# Mutations in a minibinder against a PadR family regulator

The target was a PadR family transcriptional regulator from Thermoprotei.

Target sequence: MDESKLNKVIEKILKDIRIGFYQLIVLKIIVDKGQLHGYAVRKAIQDLSSGRLNPSESTIYDTLKKLEKYGLIEGFWAQSPLGGPMRKYYKAKKEAKMILDQVLKELEELNKIIKGSKDD

Starting binder sequence: SDDEEEEERLVRILDQQIRWLIRALRRKDEEAVDEILSQMYEAAMDLPEDVGRRILRRALREIRRDAPPDPLTDEALRLIRRFRRLIREYHR

Here is the predicted structure of the unmutated complex.
Amino acid sequence: MDESKLNKVIEKILKDIRIGFYQLIVLKIIVDKGQLHGYAVRKAIQDLSSGRLNPSESTIYDTLKKLEKYGLIEGFWAQSPLGGPMRKYYKAKKEAKMILDQVLKELEELNKIIKGSKDD
Amino acid sequence: SDDEEEEERLVRILDQQIRWLIRALRRKDEEAVDEILSQMYEAAMDLPEDVGRRILRRALREIRRDAPPDPLTDEALRLIRRFRRLIREYHR
């Protein structure tokens, strides 16, 4: 398998993994901040990753809609107290932190399987 | 009905965003343009497919009429056309 073909396979695997990680990253940002609008979420991802992650508008929208569907966040349109255009804000629902913490625990256990490392 | 009231509210929101976008384009405020475009995408996606795409087509006409010729204006037009395609694909 030549290098170009190897890179395509790696990117396909990473693409699927990133979609799932965006759900976790976005949920964590909203839980930590309490409330913020969708553009602020996108900027927070870029800042936290030092520019390594630059999700598109559609990726962010799809992620937020899934989290709403799961009942973990709630979206609402509002205007800033300073005026300006309406923004869609998202706030974490009360169960969101507990669910996030449990998912992160499960991910740690899955990571142990992949790495095969155990302390004995 | 509540669905019709919410649609009318979103239409008004998107109409407002178009006006703010044109103001930001006149100021050549790249960050404001980027933020407003992102919010316009969210508003259009929350609308029925045909309604959201129709309002974005009107936005293209208004921007071509009222915004200055500038690379930032060209970028905004490109992104709005891309949003219209993405909305169609989302509802497929």

All structures and outcomes here were computed, and none was measured in an assay.

## Helix 2 and the surface around target Y39 and W77

The first variant changed E to R at position 35, A to R at 43 and L to W at 86. Binder E35 had packed on target Y39 and formed a salt bridge with R87, A43 had rested on target W77, and L86 had grazed target S58. By the model's reckoning, it bound far more weakly than the parent sequence. It could not be placed reliably, possibly because R35 repelled target R87 or R43 crowded W77.

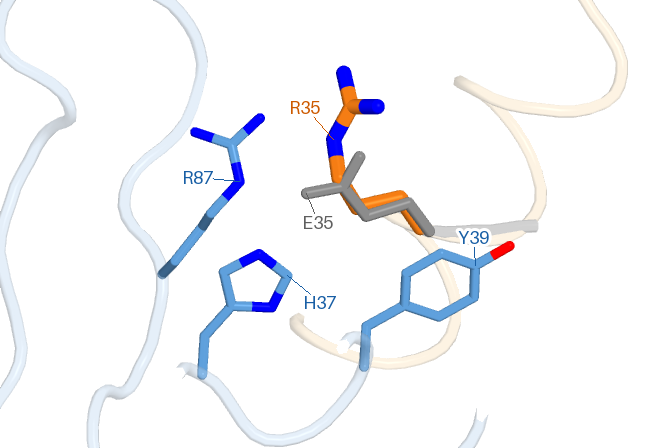
E to R at position 35, overlaid on the parent pose near target H37, Y39 and R87, with the old side chain gray, the new orange and the target blue. Dashes in these pictures mark polar contacts in a single prediction; the discussion ignores those that don't recur across predictions.

Next came I to W at position 13, D to P at 34, E to N at 42 and D to Q at 46. I13 had touched target W77 and M86; D34, target Y39 and R42; and E42, target W77 and Y90. D46 had hydrogen-bonded to target Y61 and W77 and paired with K65 and K88. These mutations severely impaired predicted binding. No dependable pose emerged; Q46 could not form salt bridges, and proline may have distorted helix 2.

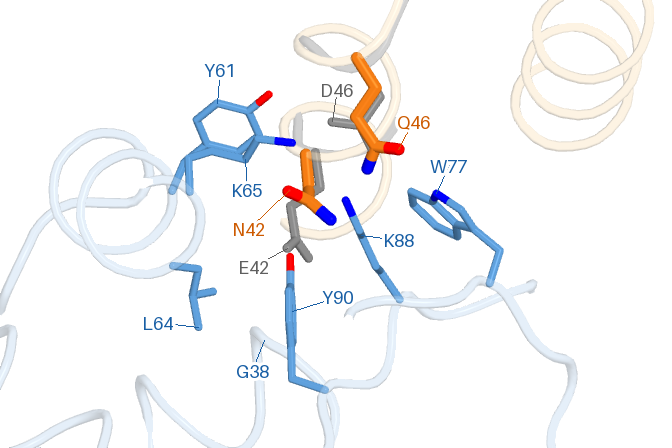
E to N at position 42 and D to Q at 46, overlaid on the parent pose near target Y61, K65, W77 and K88.

Another variant combined Q to E at position 16, which had hydrogen-bonded to the target M86 backbone, with E to S at 35, E to Q at 42 and D to E at 46. Against the parent sequence, it was predicted to bind more weakly. Q42 kept the old contacts, but E16 lost its hydrogen bond, S35 the bridge to target R87, and E46 the links to target Y61 and K65. These losses probably added up.

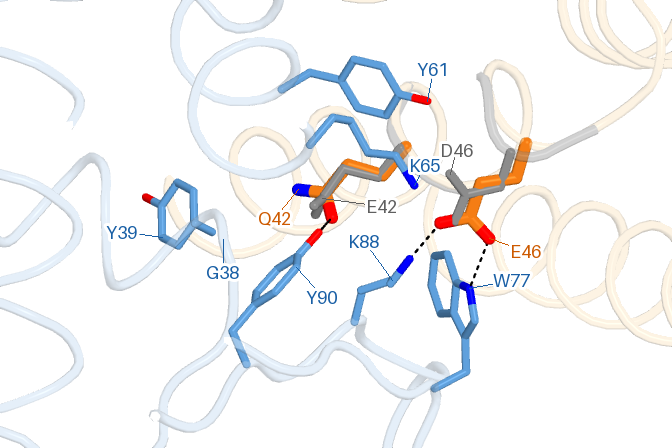
E to Q at position 42 and D to E at 46, with target Y61, K65, W77, K88 and Y90.

## Helix 2 and the target helix bearing E57 and Y61

D to E at position 46 was then evaluated with K to R at 28, away from the interface, and Y to F at 41, which had packed on target E57, S58 and Y61. The resulting binder was modelled as about as tight as the parent sequence, which was retained. F41 touched only target E57, while E46 kept both lysine salt bridges, suggesting that these conservative changes preserved enough of the interface.

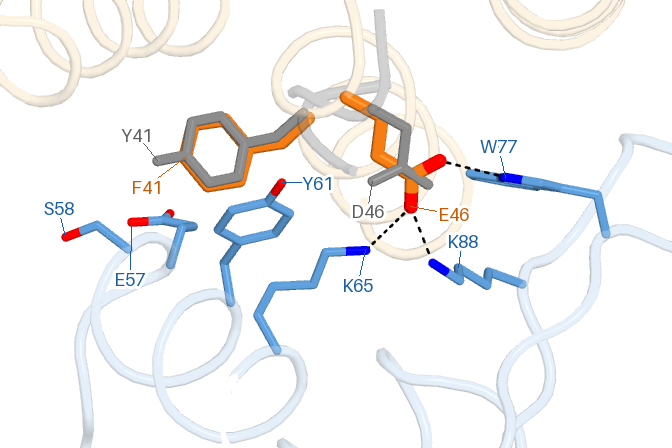
D to E at position 46 and Y to F at 41, with target E57, Y61, K65 and K88.

The following variant changed Y to R at position 41, D to S at 46, R to Q at 82 and Y to W at 90. Binder R82 had made no steady contact, and binder Y90 had brushed target Y61 and D62. The variant was expected to grip far more loosely. R41 contacted only target S58, and S46, short and uncharged, scarcely reached the target lysines, a likely contributor.

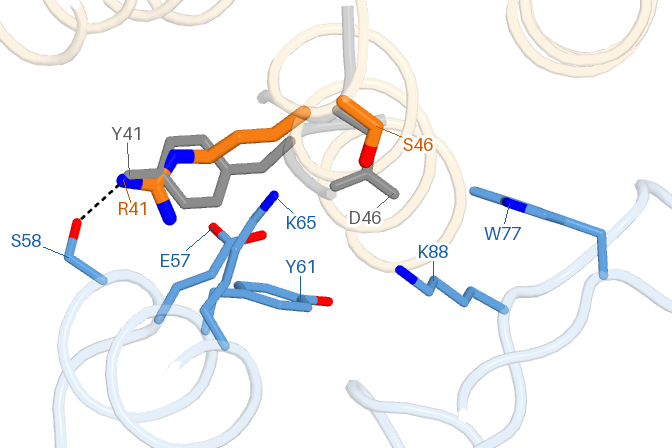
Y to R at position 41 and D to S at 46, with target S58, Y61, K65 and K88.

E to D at position 31, which had skimmed target Y39, was paired with Q to G at 39 and E to I at 42. Q39 had packed on target R87 and hydrogen-bonded to the K88 backbone. The model rated binding about equal, and the parent sequence stayed. I42 packed on target Y61, W77 and K88, perhaps offsetting the lost hydrogen bonds.

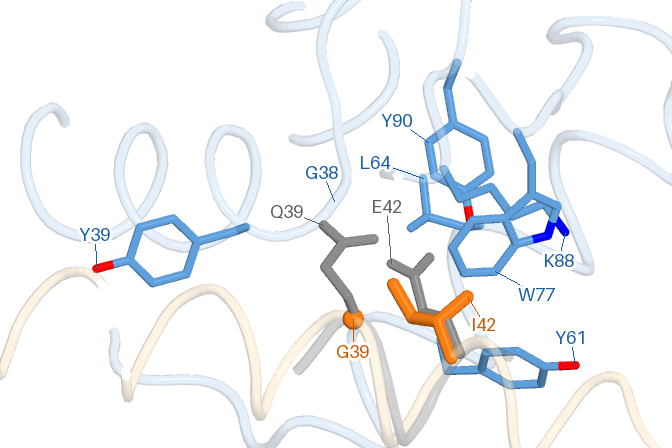
E to I at position 42 and Q to G at 39, with target Y61, W77, K88 and Y90.

Y to R at position 41 and R to Q at 82 recurred with I to A at 36, which had lightly touched target P85. The mutations reduced predicted binding. R41 packed only on target Y61, A36 lost contact, and binder D34 lost its polar links to target Y39 and R42. Flexible arginine may have fitted this surface less well than a ring.

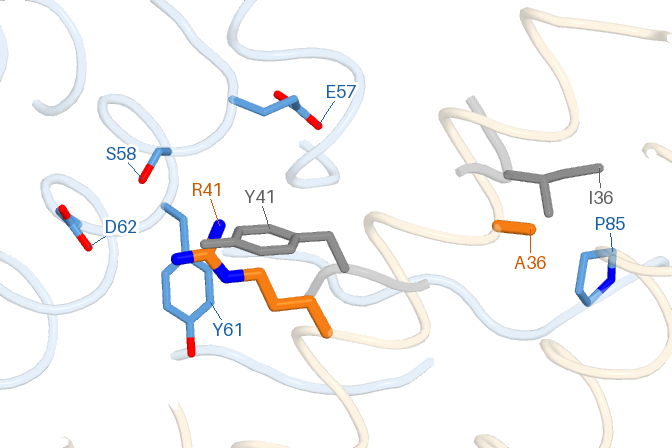
Y to R at position 41 and I to A at 36, with target E57, S58, Y61 and P85.

## Helices 1 and 2 and the target's P85 loop

W to H at position 20, which had packed on target G84 and P85, came with D to I at 34 and A to Q at 43. This variant was computed to bind far more weakly than the parent sequence. Its position on the target was uncertain; it had lost both a large ring and the charge that paired with target R42.

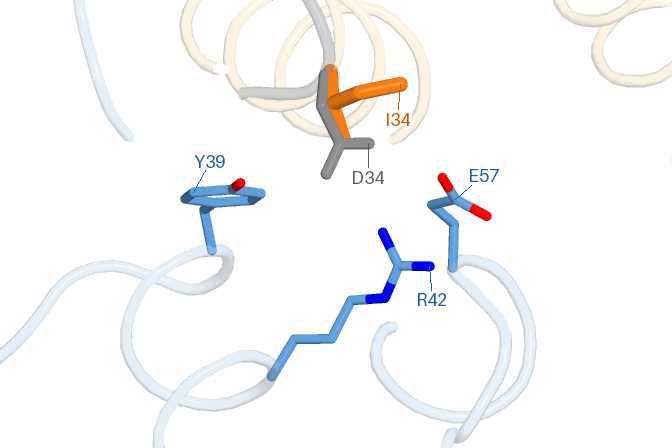
D to I at position 34, overlaid on the parent pose near target Y39, R42 and E57.

The next mutations were E to D at position 35, S to M at 38, Y to H at 41 and E to I at 42. S38 had only grazed target Y39, R42 and E57. The resulting binder was predicted to be tighter and became the parent sequence. M38 packed on target G38, Y39, E57 and I60, I42 on target Y61, W77 and K88, and H41 on target E57 and S58. D35 kept the bridge to target R87, although D34 lost its polar contacts. Methionine plausibly filled space that serine had left empty, but its effect was not isolated.

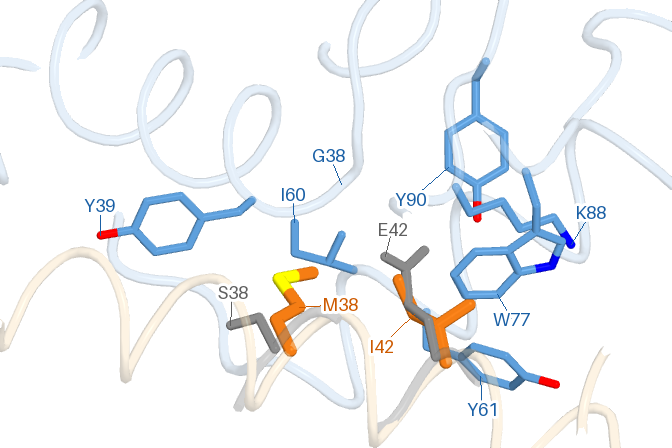
E to I at position 42 and S to M at 38, with target Y39, I60, Y61, W77 and K88.

This sequence received Q to N at position 17, Q to G at 39 and A to V at 67. Q17 had hydrogen-bonded to the target M86 backbone, and A67 lay off the interface. The variant was expected to grip more tightly, and all three mutations were carried forward. N17 kept the hydrogen bond and packed on target P85 and M86, while W20 gained a hydrogen bond to the target G84 backbone. The shorter amide may have seated the loop better, although G39 or V67 could have contributed.

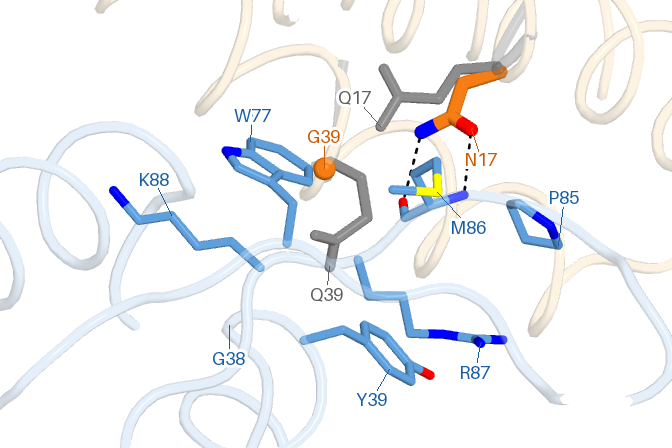
Q to G at position 39 and Q to N at 17, with target W77, P85, M86, R87 and K88.

D to N at position 34, D to K at 35, G to Q at 39 and I to L at 42 followed. Both aspartates had packed on target Y39, D35 also pairing with R87, and G39 had brushed target W77. By the model's estimate, binding was far weaker. No reliable pose was found; as with arginine earlier, a positive charge at 35 may have repelled target R87.

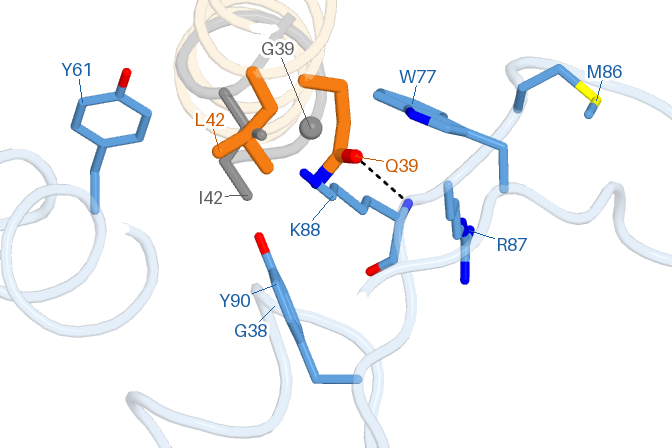
I to L at position 42 and G to Q at 39, with target Y61, W77, R87 and K88.

I to H at position 13 was combined with Q to E at 16 and Y to K at 90. Q16 now hydrogen-bonded to the target G84 backbone, and binder Y90 packed on target Y61. The changes impaired predicted binding. H13 still touched target W77 and M86, but K90 barely reached Y61 and E16 lost the hydrogen bond, probably because glutamate cannot donate one.

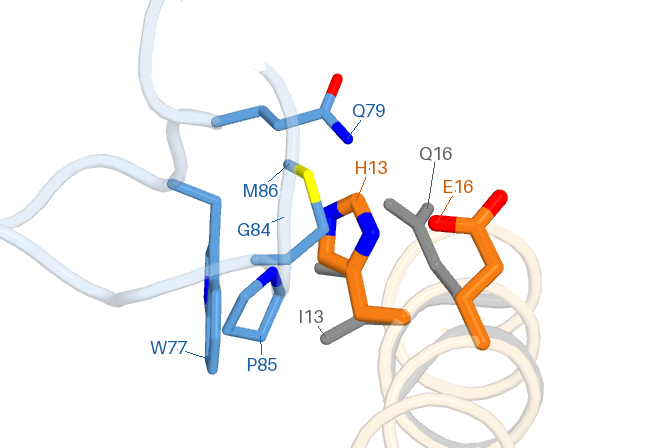
I to H at position 13 and Q to E at 16, with target W77, G84, P85 and M86.

## Helix 4 and the contacts with target E57, Y61 and W77

The next variant changed M to Q at position 45, D to R at 46, R to A at 82 and L to F at 86. M45 and D46 had packed on target Y61, and R82 now formed a salt bridge with target E57. Relative to the parent sequence, computed binding was far weaker. The pose was unresolved, consistent with R46 repelling target K65 and K88.

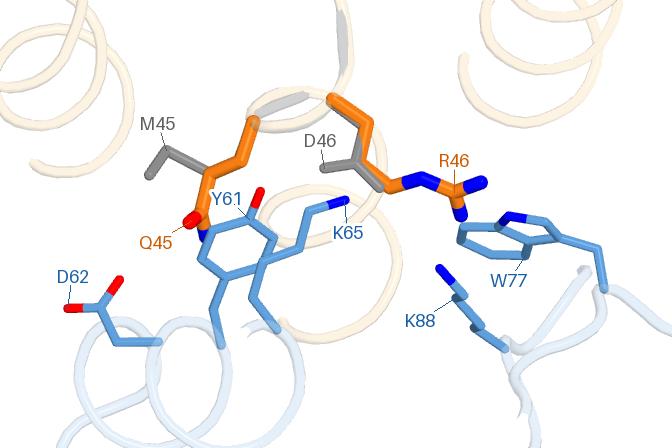
D to R at position 46 and M to Q at 45, overlaid on the parent pose near target Y61, K65 and K88.

R to A at position 82 was also evaluated with I to F at 13 and D to L at 34. The result was a much looser binder in the model. F13 and L34 kept their packing partners, but the bridge to target E57 and the Q16 hydrogen bond disappeared, which may explain part of the drop.

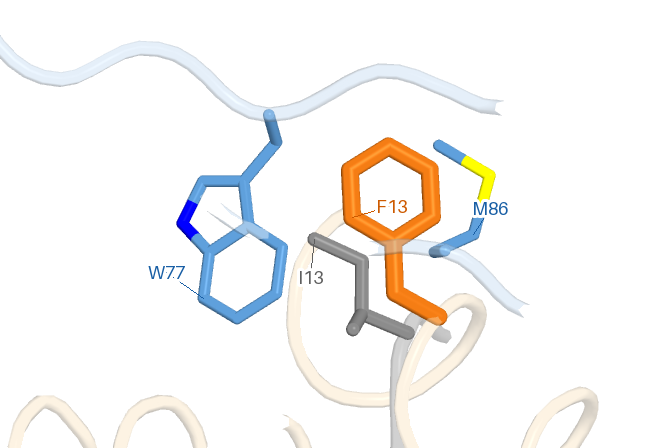
I to F at position 13, with target W77 and M86.

Q to R at position 16, D to I at 34 and R to Q at 82 accompanied A to E at 43, which had rested on target W77. This variant was expected to hold the target far more loosely. The pose shifted: E43 hydrogen-bonded to the target K88 backbone, but hydrogen bonds to target G84 and the bridge to E57 were lost. The larger residue at 43 may have displaced the binder.

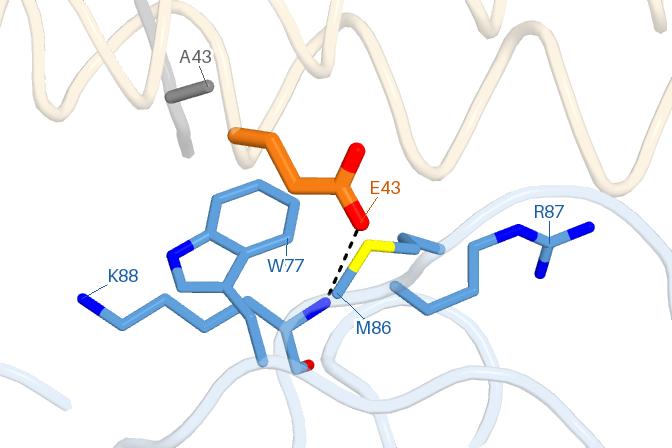
A to E at position 43, with target W77, M86, R87 and K88.

Three conservative mutations followed: I to V at position 13, M to I at 45 and Y to F at 90, the last two at contacts with target Y61. The model judged the variant much weaker. V13 and I45 kept their partners, F90 lost contact, and binder H41 and F83 left target E57. These changes did not clearly explain so large a drop.

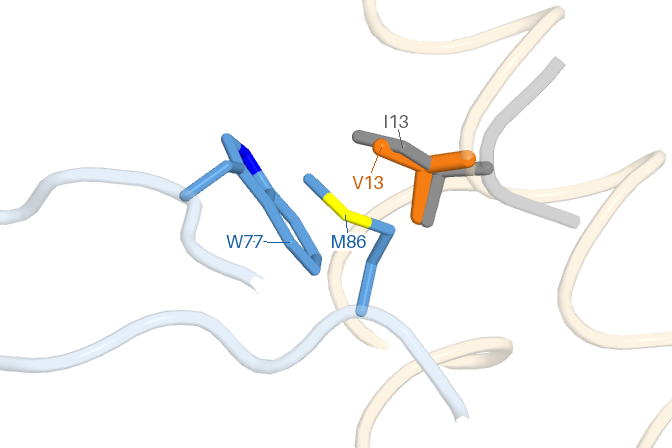
I to V at position 13, with target W77 and M86.

N to D at position 17, against target P85 and M86, was joined by D to E at 46 and D to E at 74, off the interface. The mutations sharply reduced predicted binding. D17 traded its contacts for a salt bridge with target R87, Q16 and W20 lost their hydrogen bonds to target G84, and E46 lost target Y61 and K65. Since E46 had been tolerated once, the loosened loop was a plausible contributor.

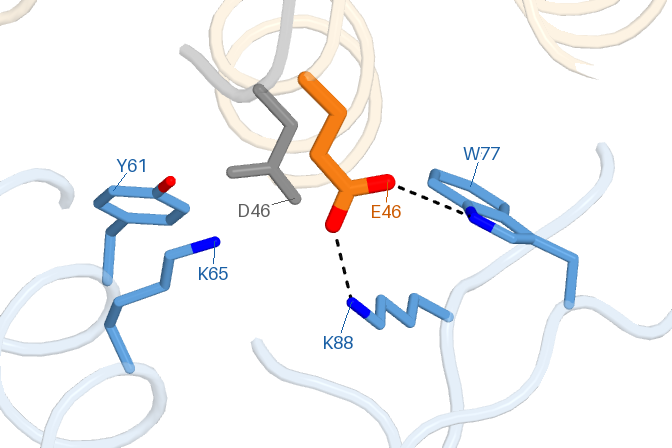
D to E at position 46, with target Y61, K65, W77 and K88.

## What the predictions favor

The best design carried N17, D35, M38, G39, H41, I42 and V67. It had a confidently modelled interface and was predicted to bind far better than the start.

Final binder sequence: SDDEEEEERLVRILDQNIRWLIRALRRKDEEAVDDILMGMHIAAMDLPEDVGRRILRRALREIRRDVPPDPLTDEALRLIRRFRRLIREYHR

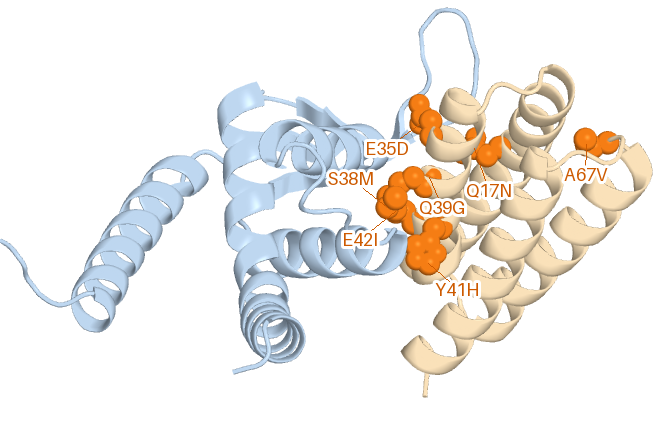
The final complex, with the target pale blue, the binder pale orange and side chains that differ from the start as orange spheres.

The predictions favored a nonpolar core: L10, I13, I42 and a small A43 around target W77, M38 against target Y39 and I60, and M45 and binder Y90 on target Y61. The target loop from G84 to M86 suited neutral hydrogen-bond donors, namely Q16, N17 and W20. Complementary charges lined the edges, with D35 facing target R87, D46 facing target K65 and K88, and R82 facing target E57. Position 41 did best with a ring, and glycine sufficed at 39.

The predictions disfavored positive charge at 35 or 46, acids at 16 or 17, arginine at 41, larger residues at 43, and replacement of I13, D34 or R82. Every variant combined several mutations, so these preferences remain inferences.